# Editing a nanobody against a Bacillales nucleotidyltransferase domain

How does a binder grip a surface where charged and oily groups lie side by side? Covering a hydrophobic side chain is usually favorable, but covering a carboxylate or an exposed strand edge removes water whose hydrogen bonds need replacing. Our target, a nucleotidyltransferase domain-containing protein from Bacillales, presents all of these together.

Target sequence: MQAVLLFGSRAHGDFNNLSDIDLAIKAPRISDKDWLLVTEQIENELDTLLKIDLVLYEQVSEELQRQINQCYQVLYSETSL

Starting nanobody: QVQLVESGGGLVRPGGSLRLSCAASGSISSSHTMGWYRQAPGKQRELVARITSDGEEEYADSVKGRFTISRDNAKNAVYLQMNSLKPEDTAVYYCNAIVGKFRVRRYWGQGTQVTVSS

Predicted starting complex, target first:
């Protein structure tokens, strides 16, 4: 897993307490099996009732990728140190 | 997209049993966590039980030994067998599922009422 990005309304600053939590995961070589395990871990550990939208960045549409690239916050990056 | 429909709630005497069912429409990948939460009047919604895609089960301490979660991946369904019911188990019970392939979301059912009363 290379990076975790916050996107959507919470990244834009136009959100409220009920807004979805939108996370994009950059993991270009992740297997389908490992992606499943990662999503289960994130959903189970966050312990929130809010809607969580987890996106595998490399596998979603180019349009969604462009939207994410336009406005995001880095929550984790393998290369940030 | 995905709809979760609970059934099996009702009124039961203390010590009785109920079996809750949750059926999912659409492609619930059998590969994600499904579970049950409950909310009593004036309280926060709390986890009751969940079962992962590999069949790992987790229960709230208050229900261990009395409740059993199970899933049928072929039917996209999750079940909660509730035995030895107590008045404290009175709540609306909500089904929960984590669904999707490359865009993964959590879904909630509408809830089913369970009332345990003399």

Numbering runs sequentially along each chain and follows no antibody scheme. Every structure and change in binding here is computed rather than measured.

At the start, the binder's CDR3 loop lies along a target strand, with binder F102 and V104 making backbone hydrogen bonds to target L56 and L54. Each trial edits the best design so far, which we call the parent sequence.

1. Introduced into the parent sequence, S31G and F102L produce a predicted loss in binding. Binder S31, in CDR1, has no stable contact, while F102 rests against target L56 and Q59. Leucine may fill that space less well, or glycine may loosen CDR1, but the variant cannot be placed reliably enough to tell.

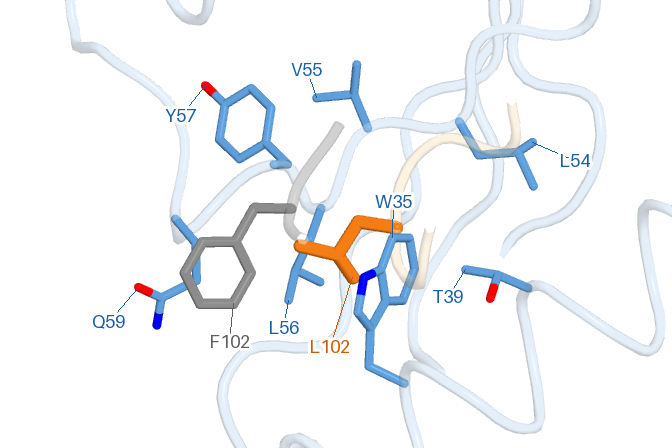
F102L overlaid on the parent's pose near target W35, L56 and Q59, with the old side chain gray, the new one orange and target residues blue. In every panel, a dashed line is a polar contact in that particular model; the text counts only contacts that most of the models share.

2. For the R103F and R106G variant, predicted affinity declines. In the parent, these CDR3 arginines form salt bridges with target D53 and E43 respectively, and binder R103 also lies against target V55 and L64. No dependable pose emerges. Neither replacement can pair with an acid, though we cannot divide the blame.

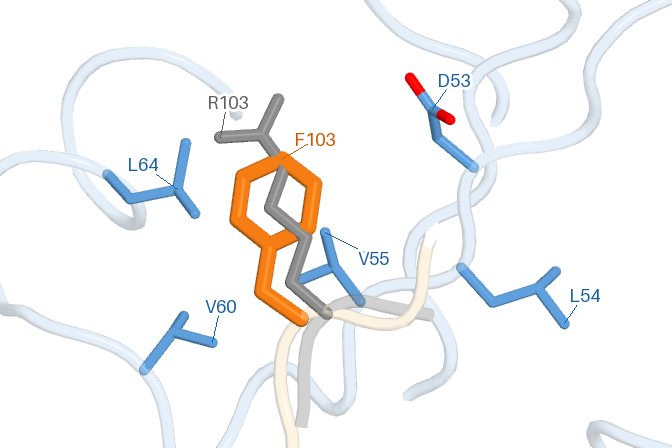
R103F beside target D53, V55 and L64.

3. Against the target, S53N with K101L makes for a worse predicted binder, with an uncertain pose. Binder S53, in CDR2, has no lasting contact, and K101, in CDR3, hydrogen-bonds to target W35 through its backbone. Leucine could keep that bond, so the contacts leave this loss unexplained.

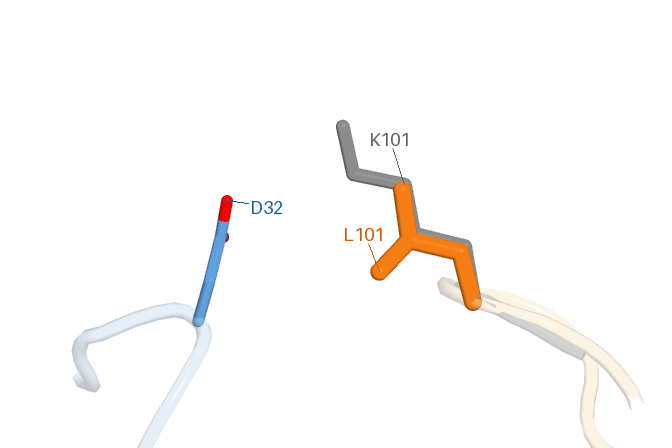
K101L beside target D32.

4. S31I produces essentially no net change in predicted binding. Neither serine nor isoleucine holds a contact with the target, which suggests that the added hydrophobic bulk has nothing to rest against. We keep the starting sequence.

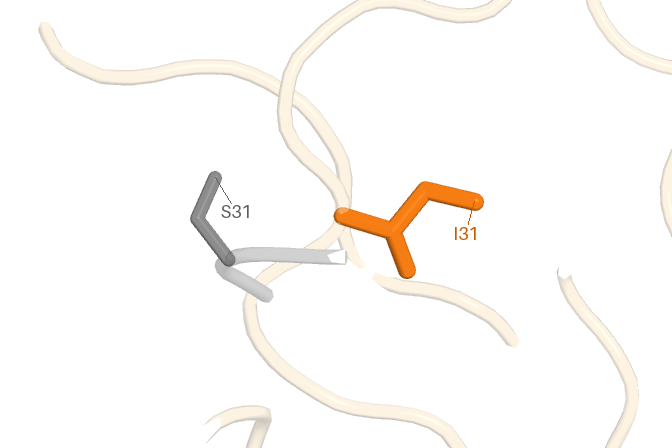
S31I, with the old binder overlaid on the new pose and no target residue near enough to draw.

5. With S31L and R50G, computed affinity falls, and the pose is unresolved. Binder R50, in CDR2, only grazes target N44. Since position 31 has just tolerated a similar side chain, suspicion falls on the glycine, which might weaken the nanobody's own structure.

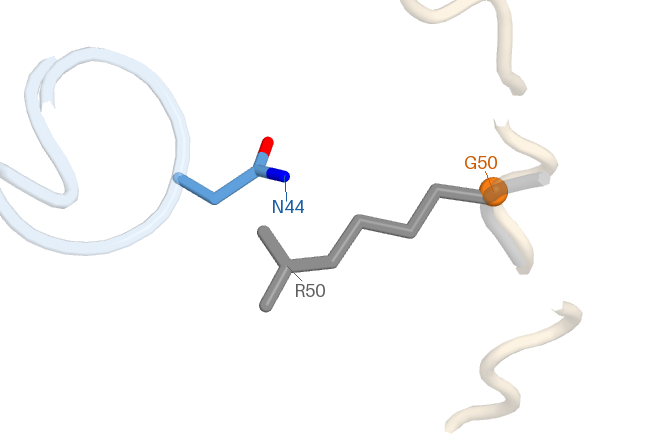
R50G overlaid on the parent's pose near target N44.

6. R103E with R106G makes for a weaker binder in the prediction. The arginines that paired with target D53 and E43 are gone again, and glutamate would now bring a negative charge toward D53. Repulsion is plausible, although we have no trustworthy pose to confirm it.

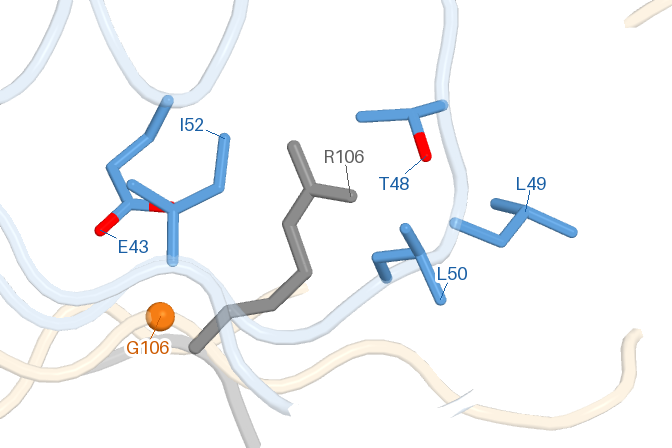
R106G near target E43, T48 and I52.

7. Introduced together, I98N and F102Y produce a predicted gain in binding. Binder Y102 keeps the backbone pairing and packing of phenylalanine, adds a hydrogen bond to target D32, and packs against target D32 and W35, while binder V104 loses contact with W35. At CDR3 position 98, asparagine touches target E43 as isoleucine did. A ring with a polar tip seems suited to this mixed patch, but neither edit is tested alone. Both enter the parent sequence.

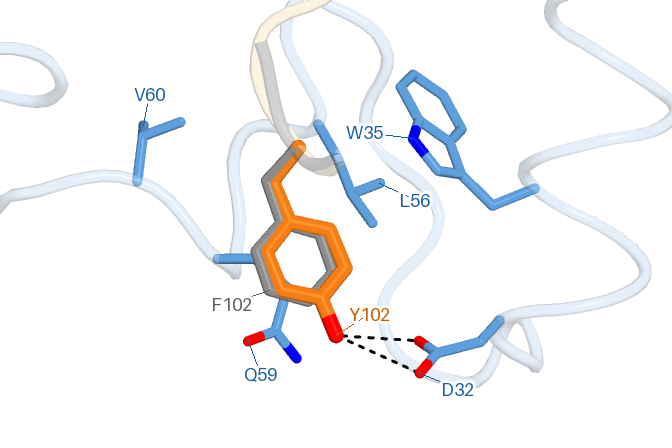
F102Y among target D32, W35, L56 and Q59.

8. For the S53P and Y102E variant, predicted affinity declines sharply, with no reliable pose. In the new parent, the backbone of binder S53 hydrogen-bonds to target E40, and proline has no amide hydrogen to donate. Glutamate, meanwhile, would put an acid beside target D32. Either could be costly.

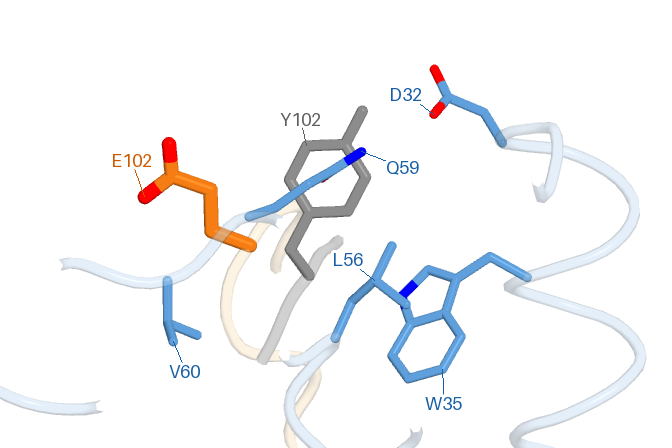
Y102E among target D32, W35, L56 and Q59.

9. R50Y with Y102K makes for a far worse predicted binder. In the parent, binder R50 touches and hydrogen-bonds to target N44, while Y102 reaches target D32, W35, L56 and Q59. The variant's placement is uncertain, but it probably disturbs both regions at once.

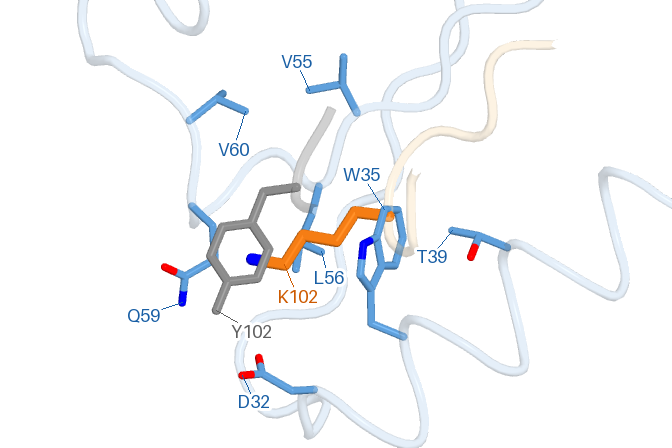
Y102K overlaid on the parent's pose near target D32, W35, L56 and Q59.

10. On its own, K101G produces a large predicted loss in binding, leaving no clear pose. Binder K101 has a salt bridge to target D32 alongside its backbone bond to target W35. Glycine removes the charge and frees the backbone, so the cost may include a floppier CDR3.

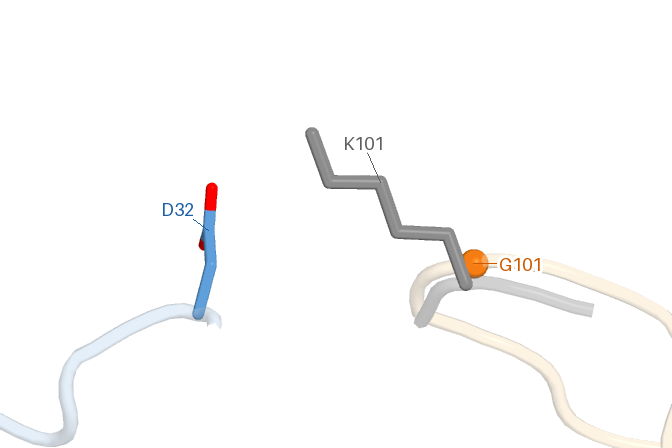
K101G beside target D32.

11. With S53Y and R103N, modelled affinity declines. Tyrosine might crowd the bond between binder position 53 and target E40. Asparagine lacks both arginine's charge for target D53 and its reach toward target V55 and L64. Without a settled pose, both explanations stay open.

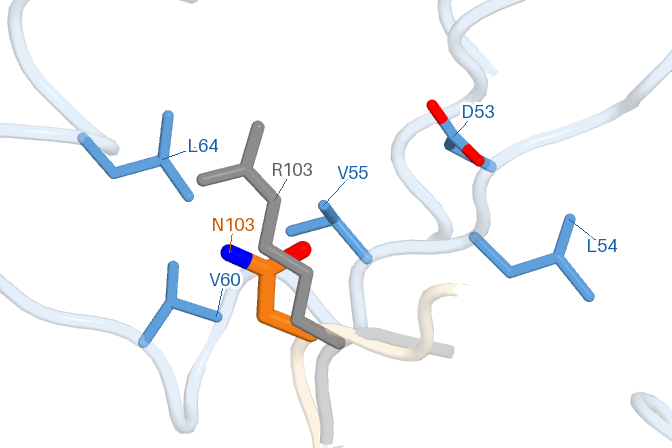
R103N beside target D53, V55 and L64.

12. N98H with Y102S makes for a roughly unchanged binder in the prediction. Binder H98 still touches target E43, and S102 keeps the backbone bond to target L56 and contact with Q59. The tyrosine's other contacts disappear, as do binder K101's salt bridge to target D32 and binder R103's packing against target L64. The contacts do not explain why this costs so little, but the ring is evidently dispensable in this combination. The parent sequence stays.

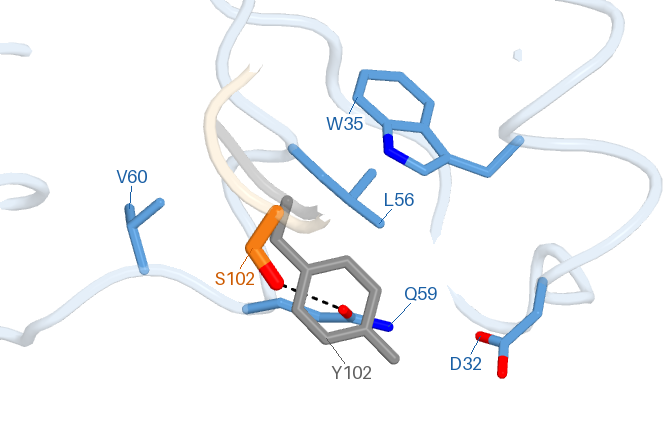
Y102S among target D32, W35, L56 and Q59.

13. Introduced into the parent sequence, H32N and R103H produce a predicted loss, with no dependable pose. Binder H32, in CDR1, lies against target L36, T39 and E40 and hydrogen-bonds to T39 and E43. Asparagine may not reproduce that fit, and a mostly neutral histidine at binder position 103 would be a poor salt-bridge partner for target D53.

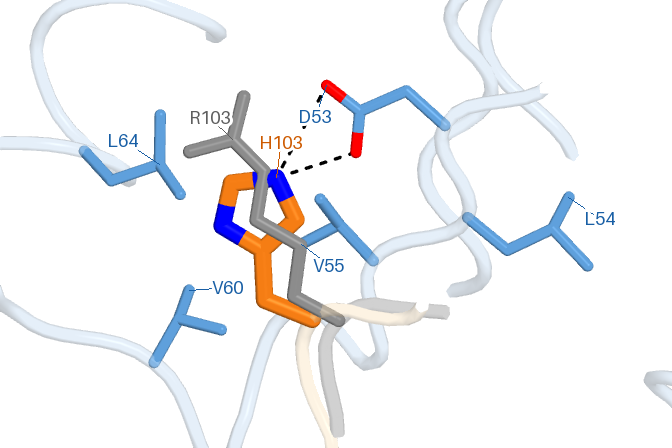
R103H beside target D53, V55 and L64.

14. For Y102K alone, predicted affinity drops. Lysine could in principle pair with target D32, yet no convincing pose appears. Perhaps a charged, flexible chain sits poorly against target W35 and L56, especially between binder K101 and R103. The steeper loss in trial 9 suggests that R50Y adds harm there.

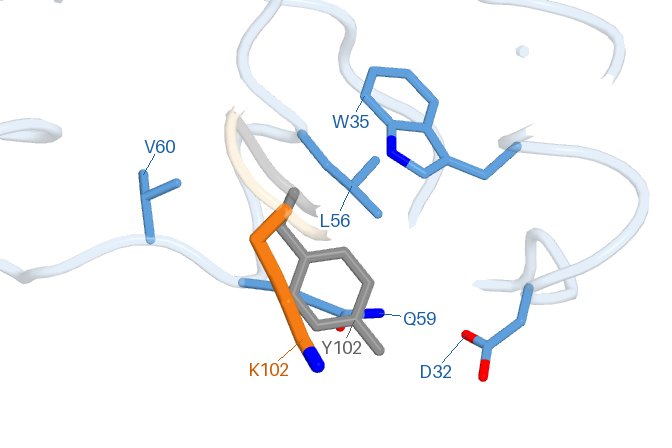
Y102K among target D32, W35, L56 and Q59.

15. Against the target, R106I makes for a far better predicted binder. Arginine's hydrogen bonds to the backbone of target E43 and T48 go. Isoleucine keeps the backbone pairing and packing with target I52 and also packs against E43. The pose shifts: in the binder's framework, Y37 now hydrogen-bonds to target E43, and R45 to the backbone of target L46 and T48. Binder H32, T33 and R45 lose contacts with target L36, E40 and L49 respectively. A compact, strand-favoring hydrophobic residue may let the framework settle against the target. We carry R106I forward.

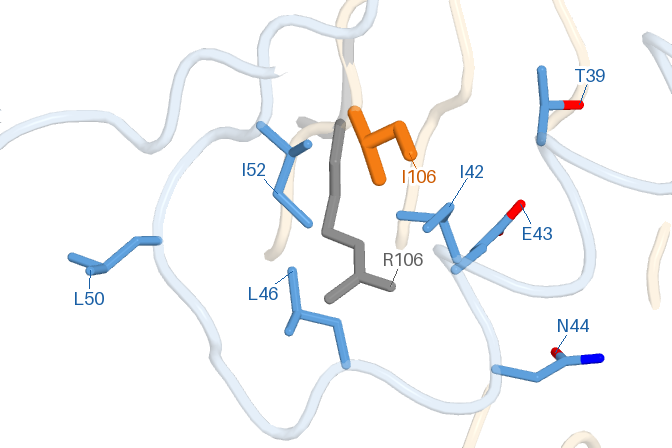
R106I near target I42, E43, L46 and I52.

16. N98K and I106V together produce a loss in computed binding. Binder K98 turns a hydrogen bond with target E43 into a salt bridge, and V106 keeps isoleucine's contacts. However, binder Y37 and R45 lose their bonds to target E43 and L46, and binder R50 stops packing against target E40. The new salt bridge apparently fails to repay what the pair of edits disrupts.

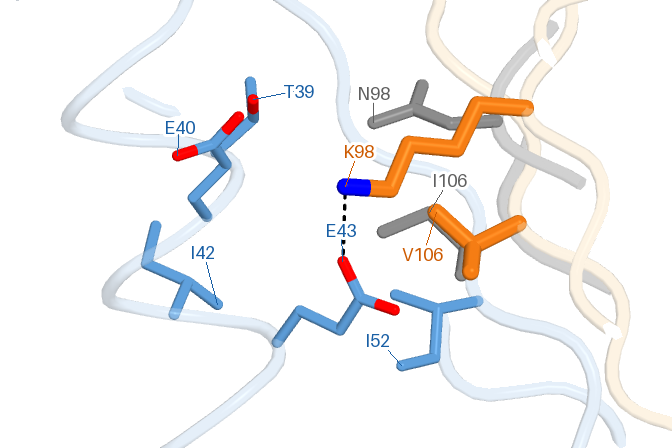
I106V and N98K near target T39, E43 and I52.

17. For the H32N and R50K variant, predicted affinity improves. Binder position 32 now has no stable contact with either side chain. Binder K50 keeps the salt bridge to target E40 without arginine's packing, and binder N98 gains packing against target E43. Binder Y37 loses its bond to E43, and binder R103 its packing against target D53. These changes do not clearly explain the gain or single out either edit. Both are kept.

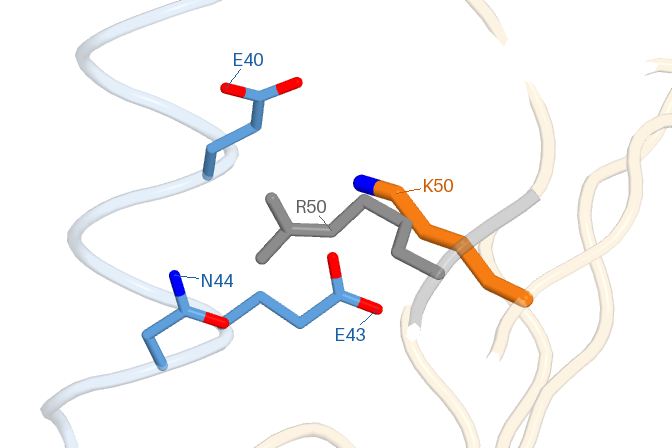
R50K near target E40, E43 and N44.

The best design overall comes from trial 17. It carries H32N, R50K, I98N, F102Y and R106I, has a confidently modelled interface, and is predicted to bind far better than the start.

Final sequence: QVQLVESGGGLVRPGGSLRLSCAASGSISSSNTMGWYRQAPGKQRELVAKITSDGEEEYADSVKGRFTISRDNAKNAVYLQMNSLKPEDTAVYYCNANVGKYRVRIYWGQGTQVTVSS

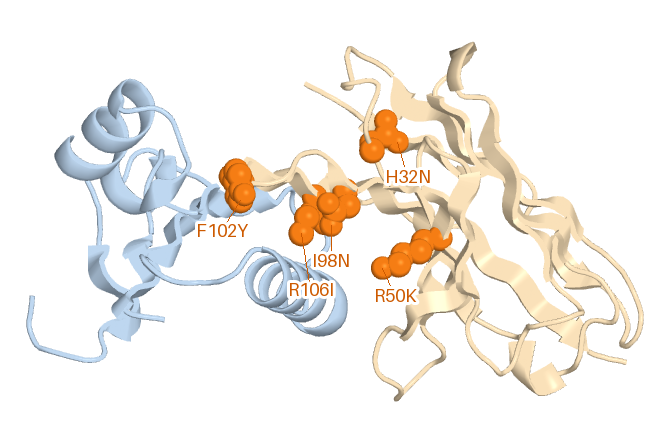
The final complex, with the target pale blue, the binder pale orange and side chains that differ from the start as orange spheres.

So what does this target want? The predictions favor a CDR3 that pairs with its strand, through the backbones of binder positions 102, 104 and 106 and target L56, L54 and I52. The clearest side-chain preference is isoleucine at binder position 106, against target I52 and E43. At binder position 102 they favor tyrosine, which serves both target D32 and its hydrophobic neighbors, although serine is tolerated alongside H98.

Around that core, the favored design places positive charges at particular acids: binder K101 at target D32, binder R103 at target D53, and binder K50 at target E40. Target E43 instead takes neutral hydrogen-bond partners, binder N96 and N98. The framework contributes too, with Y37 bonding to target N44, R45 to the target's loop backbone, and Y94 and W108 covering target L49.

The predictions argue against glycine at binder position 101 and lysine at 102. With less certainty, because the edits come in pairs, they also discourage glutamate at 102, lysine at 98, glycine or tyrosine at 50, and replacing R103. On this surface, a nearby acid is not reason enough to add a positive charge: the predictions favor side chains that also fit the packing and hydrogen bonds around them.